Side-chain changes in an antibody against a secreted protein

A loop glutamate is the site's most distinctive residue, hydrogen-bonded to the starting antibody's backbone at neighbouring positions. It belongs to the target, a secreted protein, or possibly one domain of it. All structures and binding effects here are computed, and none is measured in a laboratory.

Target: MSIHTRPWRLPLAALLLGLSGAALAHNPICECEEVQAGEIRCKGGFSDGSGAPGVTLDVIGYDEQILVPGKLGADSTLTFKRPDGEFYVLFDAGPGHVVEIDHADIAAP

Starting antibody Fv: VH: QVQLVQSGAEVKKPGSSVKVSCKASGYGSYLGEISWVRQAPGQGLEYLGYIFAVRGWTNYNEKFKGRVTITADKSTSTAYMELSSLRSEDTAVYYCARNPIRSKYEGYLAVWGQGTMVTVSS VL: DVVMTQSPLSLPVTLGQPASISCRSSQSLLFSFGINQLNWFQQRPGQSPRRLIYKASNRASGVPDRFSGSGSGTDFTLKISRVEAEDVGVYYCMQDLQWPLTFGQGTKLEIK

Modelled complex:
Amino acid sequence: MSIHTRPWRLPLAALLLGLSGAALAHNPICECEEVQAGEIRCKGGFSDGSGAPGVTLDVIGYDEQILVPGKLGADSTLTFKRPDGEFYVLFDAGPGHVVEIDHADIAAP
Amino acid sequence: QVQLVQSGAEVKKPGSSVKVSCKASGYGSYLGEISWVRQAPGQGLEYLGYIFAVRGWTNYNEKFKGRVTITADKSTSTAYMELSSLRSEDTAVYYCARNPIRSKYEGYLAVWGQGTMVTVSS
Amino acid sequence: DVVMTQSPLSLPVTLGQPASISCRSSQSLLFSFGINQLNWFQQRPGQSPRRLIYKASNRASGVPDRFSGSGSGTDFTLKISRVEAEDVGVYYCMQDLQWPLTFGQGTKLEIK
Repeated sequence: MSIHTRPWRLPLAALLLGLSGAALAHNPICECEEVQAGEIRCKGGFSDGSGAPGVTLDVIGYDEQILVPGKLGADSTLTFKRPDGEFYVLFDAGPGHVVEIDHADIAAP
Repeated sequence: QVQLVQSGAEVKKPGSSVKVSCKASGYGSYLGEISWVRQAPGQGLEYLGYIFAVRGWTNYNEKFKGRVTITADKSTSTAYMELSSLRSEDTAVYYCARNPIRSKYEGYLAVWGQGTMVTVSS
Repeated sequence: DVVMTQSPLSLPVTLGQPASISCRSSQSLLFSFGINQLNWFQQRPGQSPRRLIYKASNRASGVPDRFSGSGSGTDFTLKISRVEAEDVGVYYCMQDLQWPLTFGQGTKLEIK
């Protein structure tokens, strides 16, 4: 429950080069791995190299219900206990800026 | 190996509405983000809009704003596209399509339904 | 809307020979870090579209290595190194940088 109070900064290059008004203008990135048995760490960011501190990272069941709500920390990572059953991880930086990672694609180290 | 299975062909009169369904089934059978695309006979592909089921977000191509409505029923893993005030030029095959399950880095519209023929005859 | 223009619109090819399809966009599809938001789809007769290439040059899973994509900015190319009978169909480019998503007119590939 640490407080991740650092303001999110956009990288200057991304702001200058690529921002558009369209929902599909950015390429979010998220990768997840099981860092030890039953424990998953995800790291988010953007294709321009910027981080994603404070961005929503939810664990969602196949019934589309949120199993584990979360936010990326100041280091753009979040660690959570692997849920039982079927789920996907949702990196959510807003409409058009999401990444879905199915549980079957989260491999053990 | 998610599959998108669409409802059957429909014949409609001008001025009526049509509602096409798209059910996600198989491995990874949650809806995620479902887009709708149509193709008139002998013509190219035209994007209608999308729904992102877990958040309920929708957006529609401006050409169809006011006539198209996209909804989802998460309990049945089914998305719907409804087109109202049908005209003969709305005759087309309507497809649903989904982003890949593993990662959006693989681009958009990775998995497609089989298509639903909608014929509007005066 | 971003206009996607393909050429040629009809492409007869001899089996075993290479094929090349051009796609031009009305706006640059290049975004930060050299990423081009351009996709290629194949539609065989009577079938749904199938994604071949994403981000200009990456083959989708299960796509044979005879298909390759290249280009940047506004000019993109899909190449088939050796055309096979199963490659008959219509090929579409699509941009996913600007709302709404837009497709090229299609290129019909036929065996002569």

Numbering runs sequentially along each chain. Each candidate is made from, and compared with, the working design, the best so far.

1. Q: Does heavy Tyr27Thr/Arg55Trp make the antibody stickier to the target? A: No, it is predicted to be less sticky. Heavy Tyr27 in CDR-H1 originally grazes target Asp102 and Ala104, while heavy Arg55 in CDR-H2 forms salt bridges with target Asp58 and Asp92. The candidate cannot be placed reliably. Losing the charge may matter, but the changes are not separated.

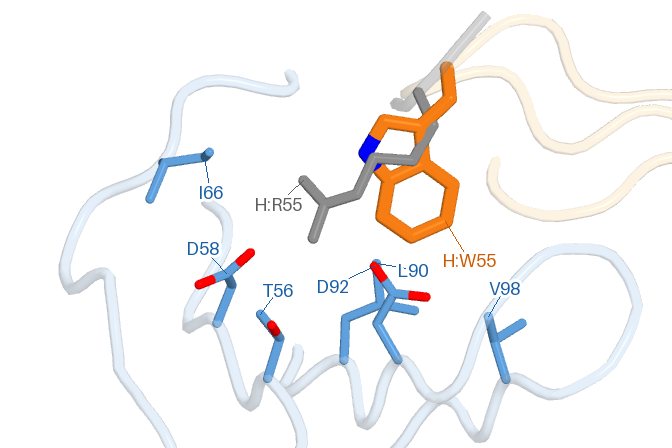
Heavy Arg55Trp near target Asp58 and Asp92, with the old side chain gray, the new one orange and target residues blue. Each close-up shows one of several predicted models, with close polar atoms joined by dashes; some don't hold up in repeat predictions, and the text doesn't count them.

2. Q: Is heavy Arg55Leu/Tyr105His worse at binding than the working design? A: Yes, it is predicted to be worse. Leucine cannot pair with the target's aspartates, and heavy Tyr105 in CDR-H3 has no stable contact to lose. The candidate's position is uncertain, so blaming leucine is only an inference.

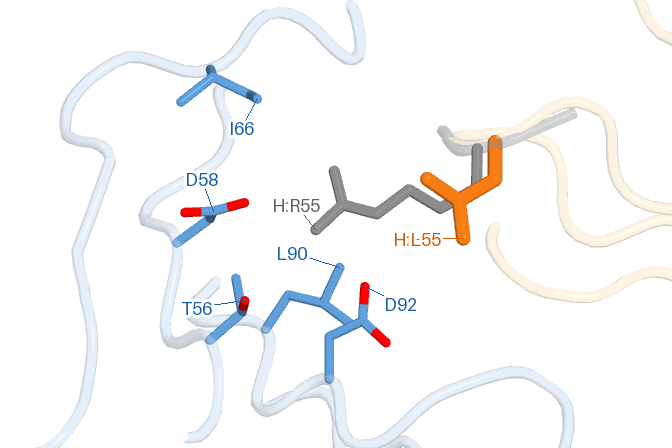
Heavy Arg55Leu, laid onto the earlier pose, near target Asp58, Leu90 and Asp92.

3. Q: What does heavy Arg55Ser do to the strength of the complex? A: It weakens it, by prediction. No dependable arrangement emerges, but this lone change isolates the arginine. Serine, short and neutral, presumably cannot replace its salt bridges.

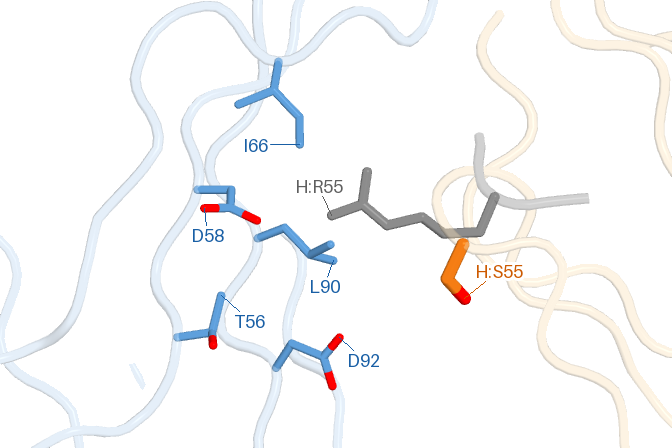
Heavy Arg55Ser near target Asp58 and Asp92.

4. Q: How would binding shift with heavy Glu33Val/Tyr105Ile? A: It is expected to weaken. Neither original residue, in CDR-H1 and CDR-H3 respectively, touches the target consistently, and the candidate's placement is unclear, so contacts offer no explanation. The start remains the working design.

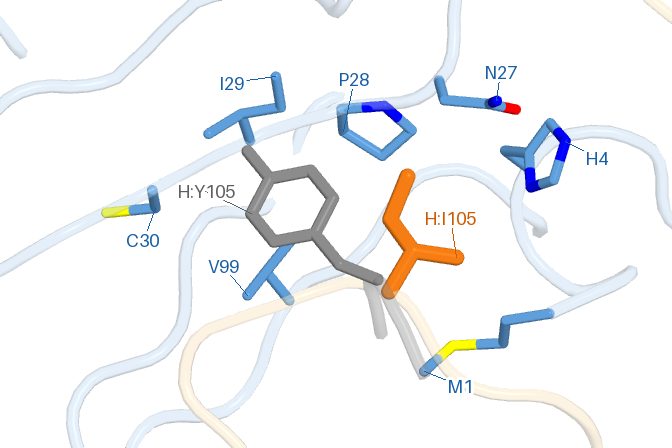
Heavy Tyr105Ile near target His4, Pro28 and Ile29.

5. Q: Does light Trp99Leu make the antibody stickier? A: Yes, it is predicted to be stickier, and the change is kept. The CDR-L3 tryptophan has no lasting contact, whereas leucine rests against target Ile3. The antibody repositions, and heavy Trp57 meets target Asp92. A smaller hydrophobic side chain may fit better beside the target's N-terminus.

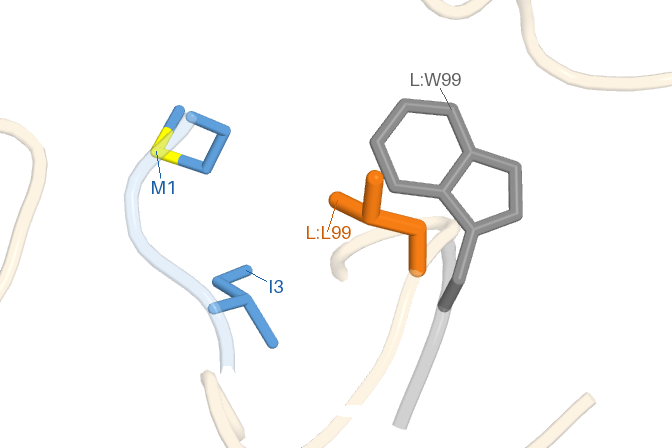
Light Trp99Leu near target Met1 and Ile3, with the old binder laid onto the new pose.

6. Q: Is light Phe33Asp/Gln37Asn worse at binding than the working design? A: No, it is predicted to be better, and both CDR-L1 changes carry forward. Light Phe33 only leans on target Ser47, while aspartate hydrogen-bonds to target Asn27 and Ser47 and touches Asp48. Light Asn37 brushes target Ala25 and Asn27, where glutamine had no regular partner. Light Ile35 and Lys55 also engage target Asn27. Polar groups seem to suit this patch, though neither change earns sole credit.

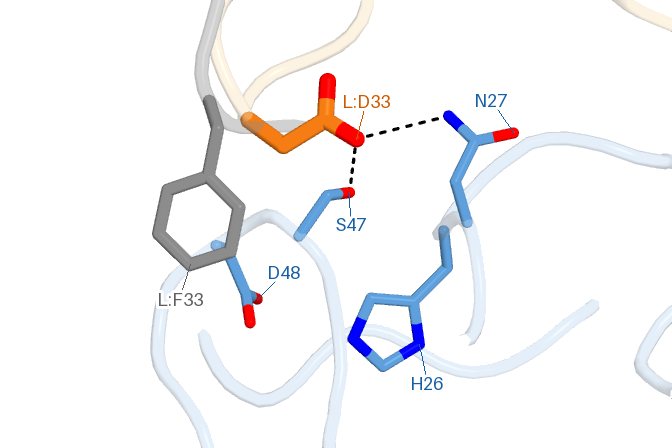
Light Phe33Asp near target Asn27, Ser47 and Asp48, with the old binder laid onto the new pose.

7. Q: What does heavy Tyr27Lys/Gly28His do to the strength of the complex? A: Nothing notable is predicted, and the working design stays. Lysine gives up the tyrosine's hydrogen bond to target Asp102 and contact with Ala104. Histidine, like glycine, skims target Tyr62, and it also grazes Asp102. This edge of CDR-H1 appears to tolerate some variation.

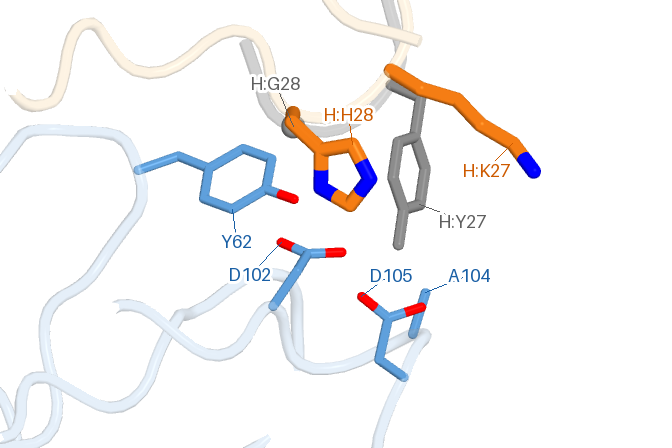
Heavy Tyr27Lys/Gly28His near target Tyr62, Asp102 and Ala104.

8. Q: How would binding shift with heavy Thr58Ile/Arg102Ser? A: It is expected to strengthen, and both changes are kept. Heavy position 58 in CDR-H2 has no consistent contact either way, and heavy Ser102 in CDR-H3 retains arginine's backbone-to-backbone hydrogen bond with target Glu100. The antibody resettles, bringing heavy Tyr30 against target Glu100 and heavy Val54 against target Glu64, while heavy Tyr27 loses its hold. Contacts at the changed positions do not explain the gain.

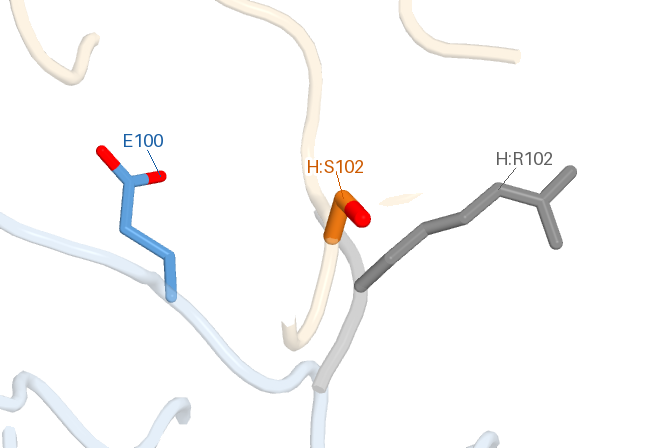
Heavy Arg102Ser beside target Glu100.

9. Q: Does heavy Tyr30Arg with light Leu99Trp make the antibody stickier? A: No, it is predicted to be far less sticky. Heavy Tyr30 in CDR-H1 lies against target Tyr62 and Tyr88 and hydrogen-bonds to Glu100. Arginine forms salt bridges with target Glu100 and Asp102 but loses Tyr62. The restored tryptophan loses leucine's faint contacts with target Met1 and Trp8 and undoes candidate 5. The new salt bridges apparently cannot offset these losses.

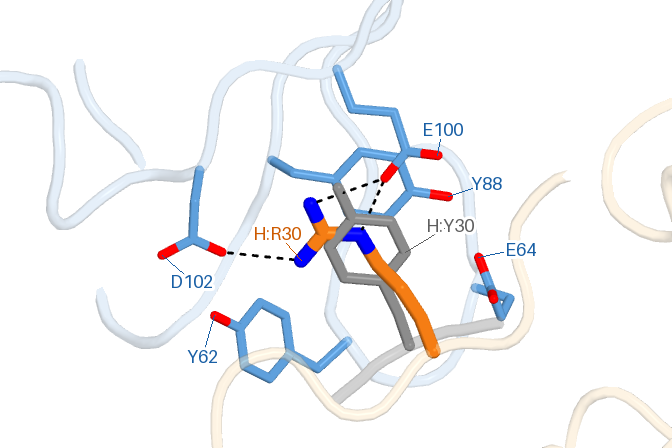
Heavy Tyr30Arg among target Tyr62, Tyr88, Glu100 and Asp102.

10. Q: Is heavy Asn99Asp with light Ile35Asn worse at binding than the working design? A: Yes, it is modelled as worse. Heavy Asn99 in CDR-H3 hydrogen-bonds to target Glu100, whereas aspartate puts a like charge beside it. Light position 35 in CDR-L1 trades packing against target Asn27 for a hydrogen bond. Repulsion is a plausible cause, though it is not tested alone.

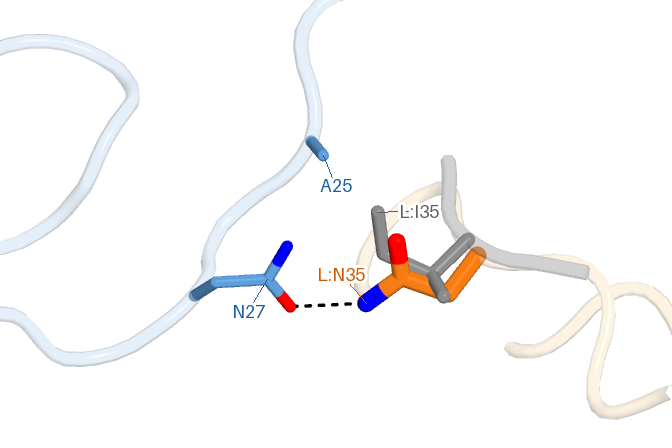
Light Ile35Asn near target Ala25 and Asn27, with the old binder laid onto the new pose.

11. Q: What does heavy Ile101Gln with light Leu97Glu do to the strength of the complex? A: It strengthens it, by prediction, and both changes carry forward. Light Glu97 in CDR-L3 keeps leucine's backbone hydrogen bond to target Ser2, adds another bond to it, and pairs backbones with target Ile3. Heavy position 101 in CDR-H3 only grazes the target before and after. The contacts suggest the glutamate contributes more, without proving it.

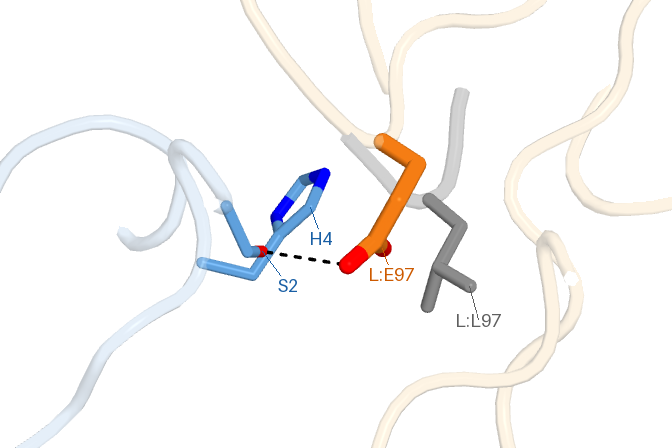
Light Leu97Glu near target Ser2 and His4.

12. Q: How would binding shift with heavy Ser29Val and light Asp33Thr? A: It is expected to weaken greatly. Heavy position 29 in CDR-H1 skims target Tyr62 either way. Light Asp33 by now only brushes target His26, and threonine brushes target Ser47 and Asp48. Such faint contacts explain little. The harm may be indirect, since heavy Phe52, heavy Ser77 and light Phe31 lose target Val98, Tyr62 and Thr5, respectively.

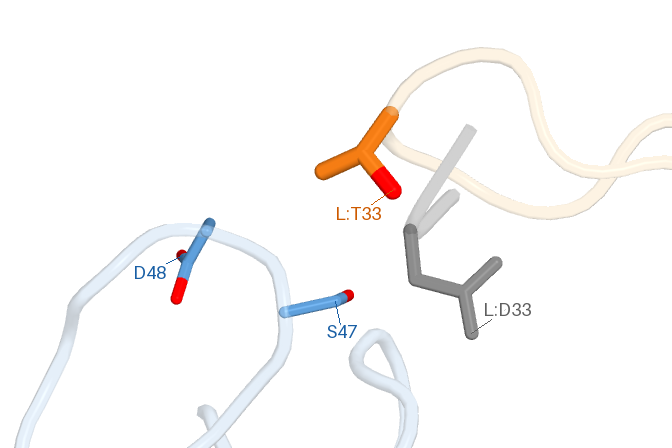
Light Asp33Thr near target Ser47 and Asp48, with the old binder laid onto the new pose.

13. Q: Does heavy Gly28Ile/Arg55His make the antibody stickier? A: No, it is predicted to be much less sticky. Isoleucine presses on target Tyr62, which glycine hardly reaches, but histidine offers target Asp58 and Asp92 hydrogen bonds in place of salt bridges. The antibody moves, and heavy Gly32 loses its backbone bond to target Glu64. Extra packing probably cannot replace the charge.

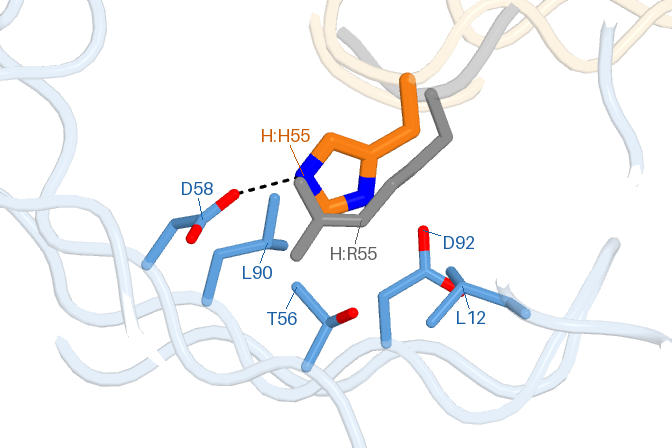
Heavy Arg55His near target Asp58, Leu90 and Asp92, with the old binder laid onto the new pose.

14. Q: Is heavy Ser29Phe/Ser102Val worse at binding than the working design? A: Yes, it is predicted to be far worse. Phenylalanine, like serine, only skims target Tyr62. Valine loses the backbone pairing between heavy Ser102 and target Glu100, and heavy Tyr30 stops packing against that glutamate. Both arginine and serine support the pairing, so valine's branching may disturb the loop, though phenylalanine could share the blame.

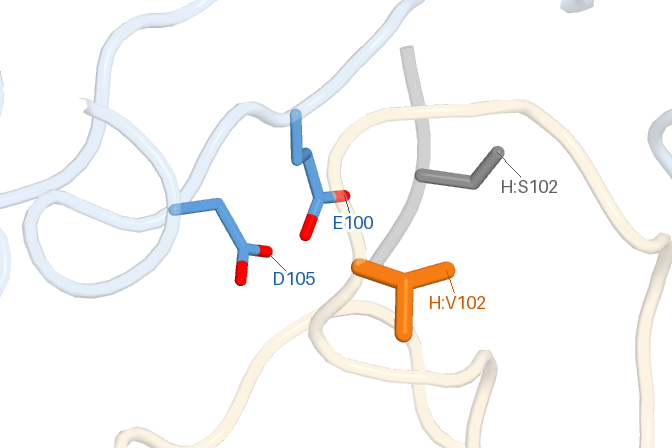
Heavy Ser102Val near target Glu100 and Asp105.

15. Q: What does heavy Tyr30His with light Glu97Leu do to the strength of the complex? A: It weakens it sharply, by prediction. Histidine keeps contact with target Tyr62 and Tyr88 and the hydrogen bond to Glu100, but loses tyrosine's packing against target Glu100 and Asp102. Leucine gives up the bonds to target Ser2 and Ile3, and the antibody shifts. Either loss could contribute.

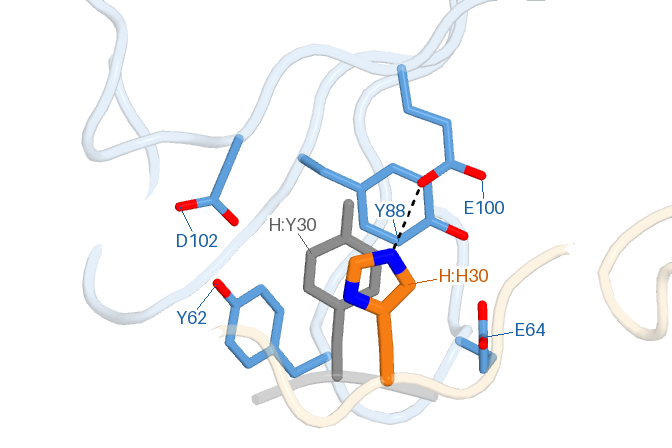
Heavy Tyr30His among target Tyr62, Tyr88, Glu100 and Asp102.

16. Q: How would binding shift with heavy Arg55His alone? A: It is expected to weaken greatly. Histidine touches target Leu90 and hydrogen-bonds to Asp92, but the salt bridges to target Asp58 and Asp92 vanish. The antibody moves, and heavy Tyr105 and light Phe31 leave target His4. Shorter and mostly neutral, histidine seems a poor match for this acidic pair.

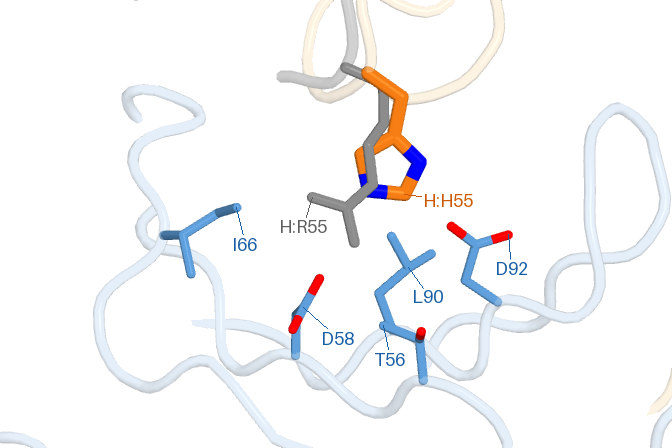
Heavy Arg55His near target Asp58, Leu90 and Asp92.

The best design overall is candidate 11, predicted to bind far better than the start, with a confidently modelled interface. It carries heavy Thr58Ile/Ile101Gln/Arg102Ser and light Phe33Asp/Gln37Asn/Leu97Glu/Trp99Leu.

Final antibody Fv: VH: QVQLVQSGAEVKKPGSSVKVSCKASGYGSYLGEISWVRQAPGQGLEYLGYIFAVRGWINYNEKFKGRVTITADKSTSTAYMELSSLRSEDTAVYYCARNPQSSKYEGYLAVWGQGTMVTVSS VL: DVVMTQSPLSLPVTLGQPASISCRSSQSLLFSDGINNLNWFQQRPGQSPRRLIYKASNRASGVPDRFSGSGSGTDFTLKISRVEAEDVGVYYCMQDEQLPLTFGQGTKLEIK

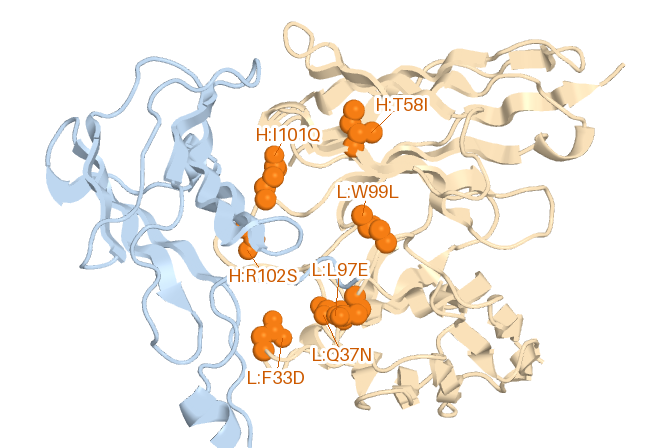
The whole final complex, with the target pale blue, the binder pale orange and side chains that differ from the start as orange spheres.

The predictions most clearly favor a long, positive side chain facing target Asp58 and Asp92: every candidate lacking heavy Arg55 fares worse. Around it, hydrophobic heavy Phe52, Val54 and Trp57 cover target Leu90, Ile60 and Val98. They also favor aromatic heavy Tyr30 against target Tyr62 and Tyr88, although its replacements always come with a second change.

Backbone hydrogen bonds hold much of the remaining modelled interface. Heavy Leu31 and Gly32 meet target Glu64, while heavy Ser102, Ser103 and Tyr105 pair with target Glu100, Cys30 and Pro28. On the light chain, the predictions favor leucine over tryptophan at 99, beside target Ile3. On the evidence of paired changes, they also favor glutamate at light 97, by target Ser2, and short polar side chains at light 33 and 37, specifically aspartate and asparagine.

They argue against removing the charge at heavy 55 and, more tentatively, against an acid at heavy 99, valine at heavy 102 or a larger hydrophobic residue at heavy 29.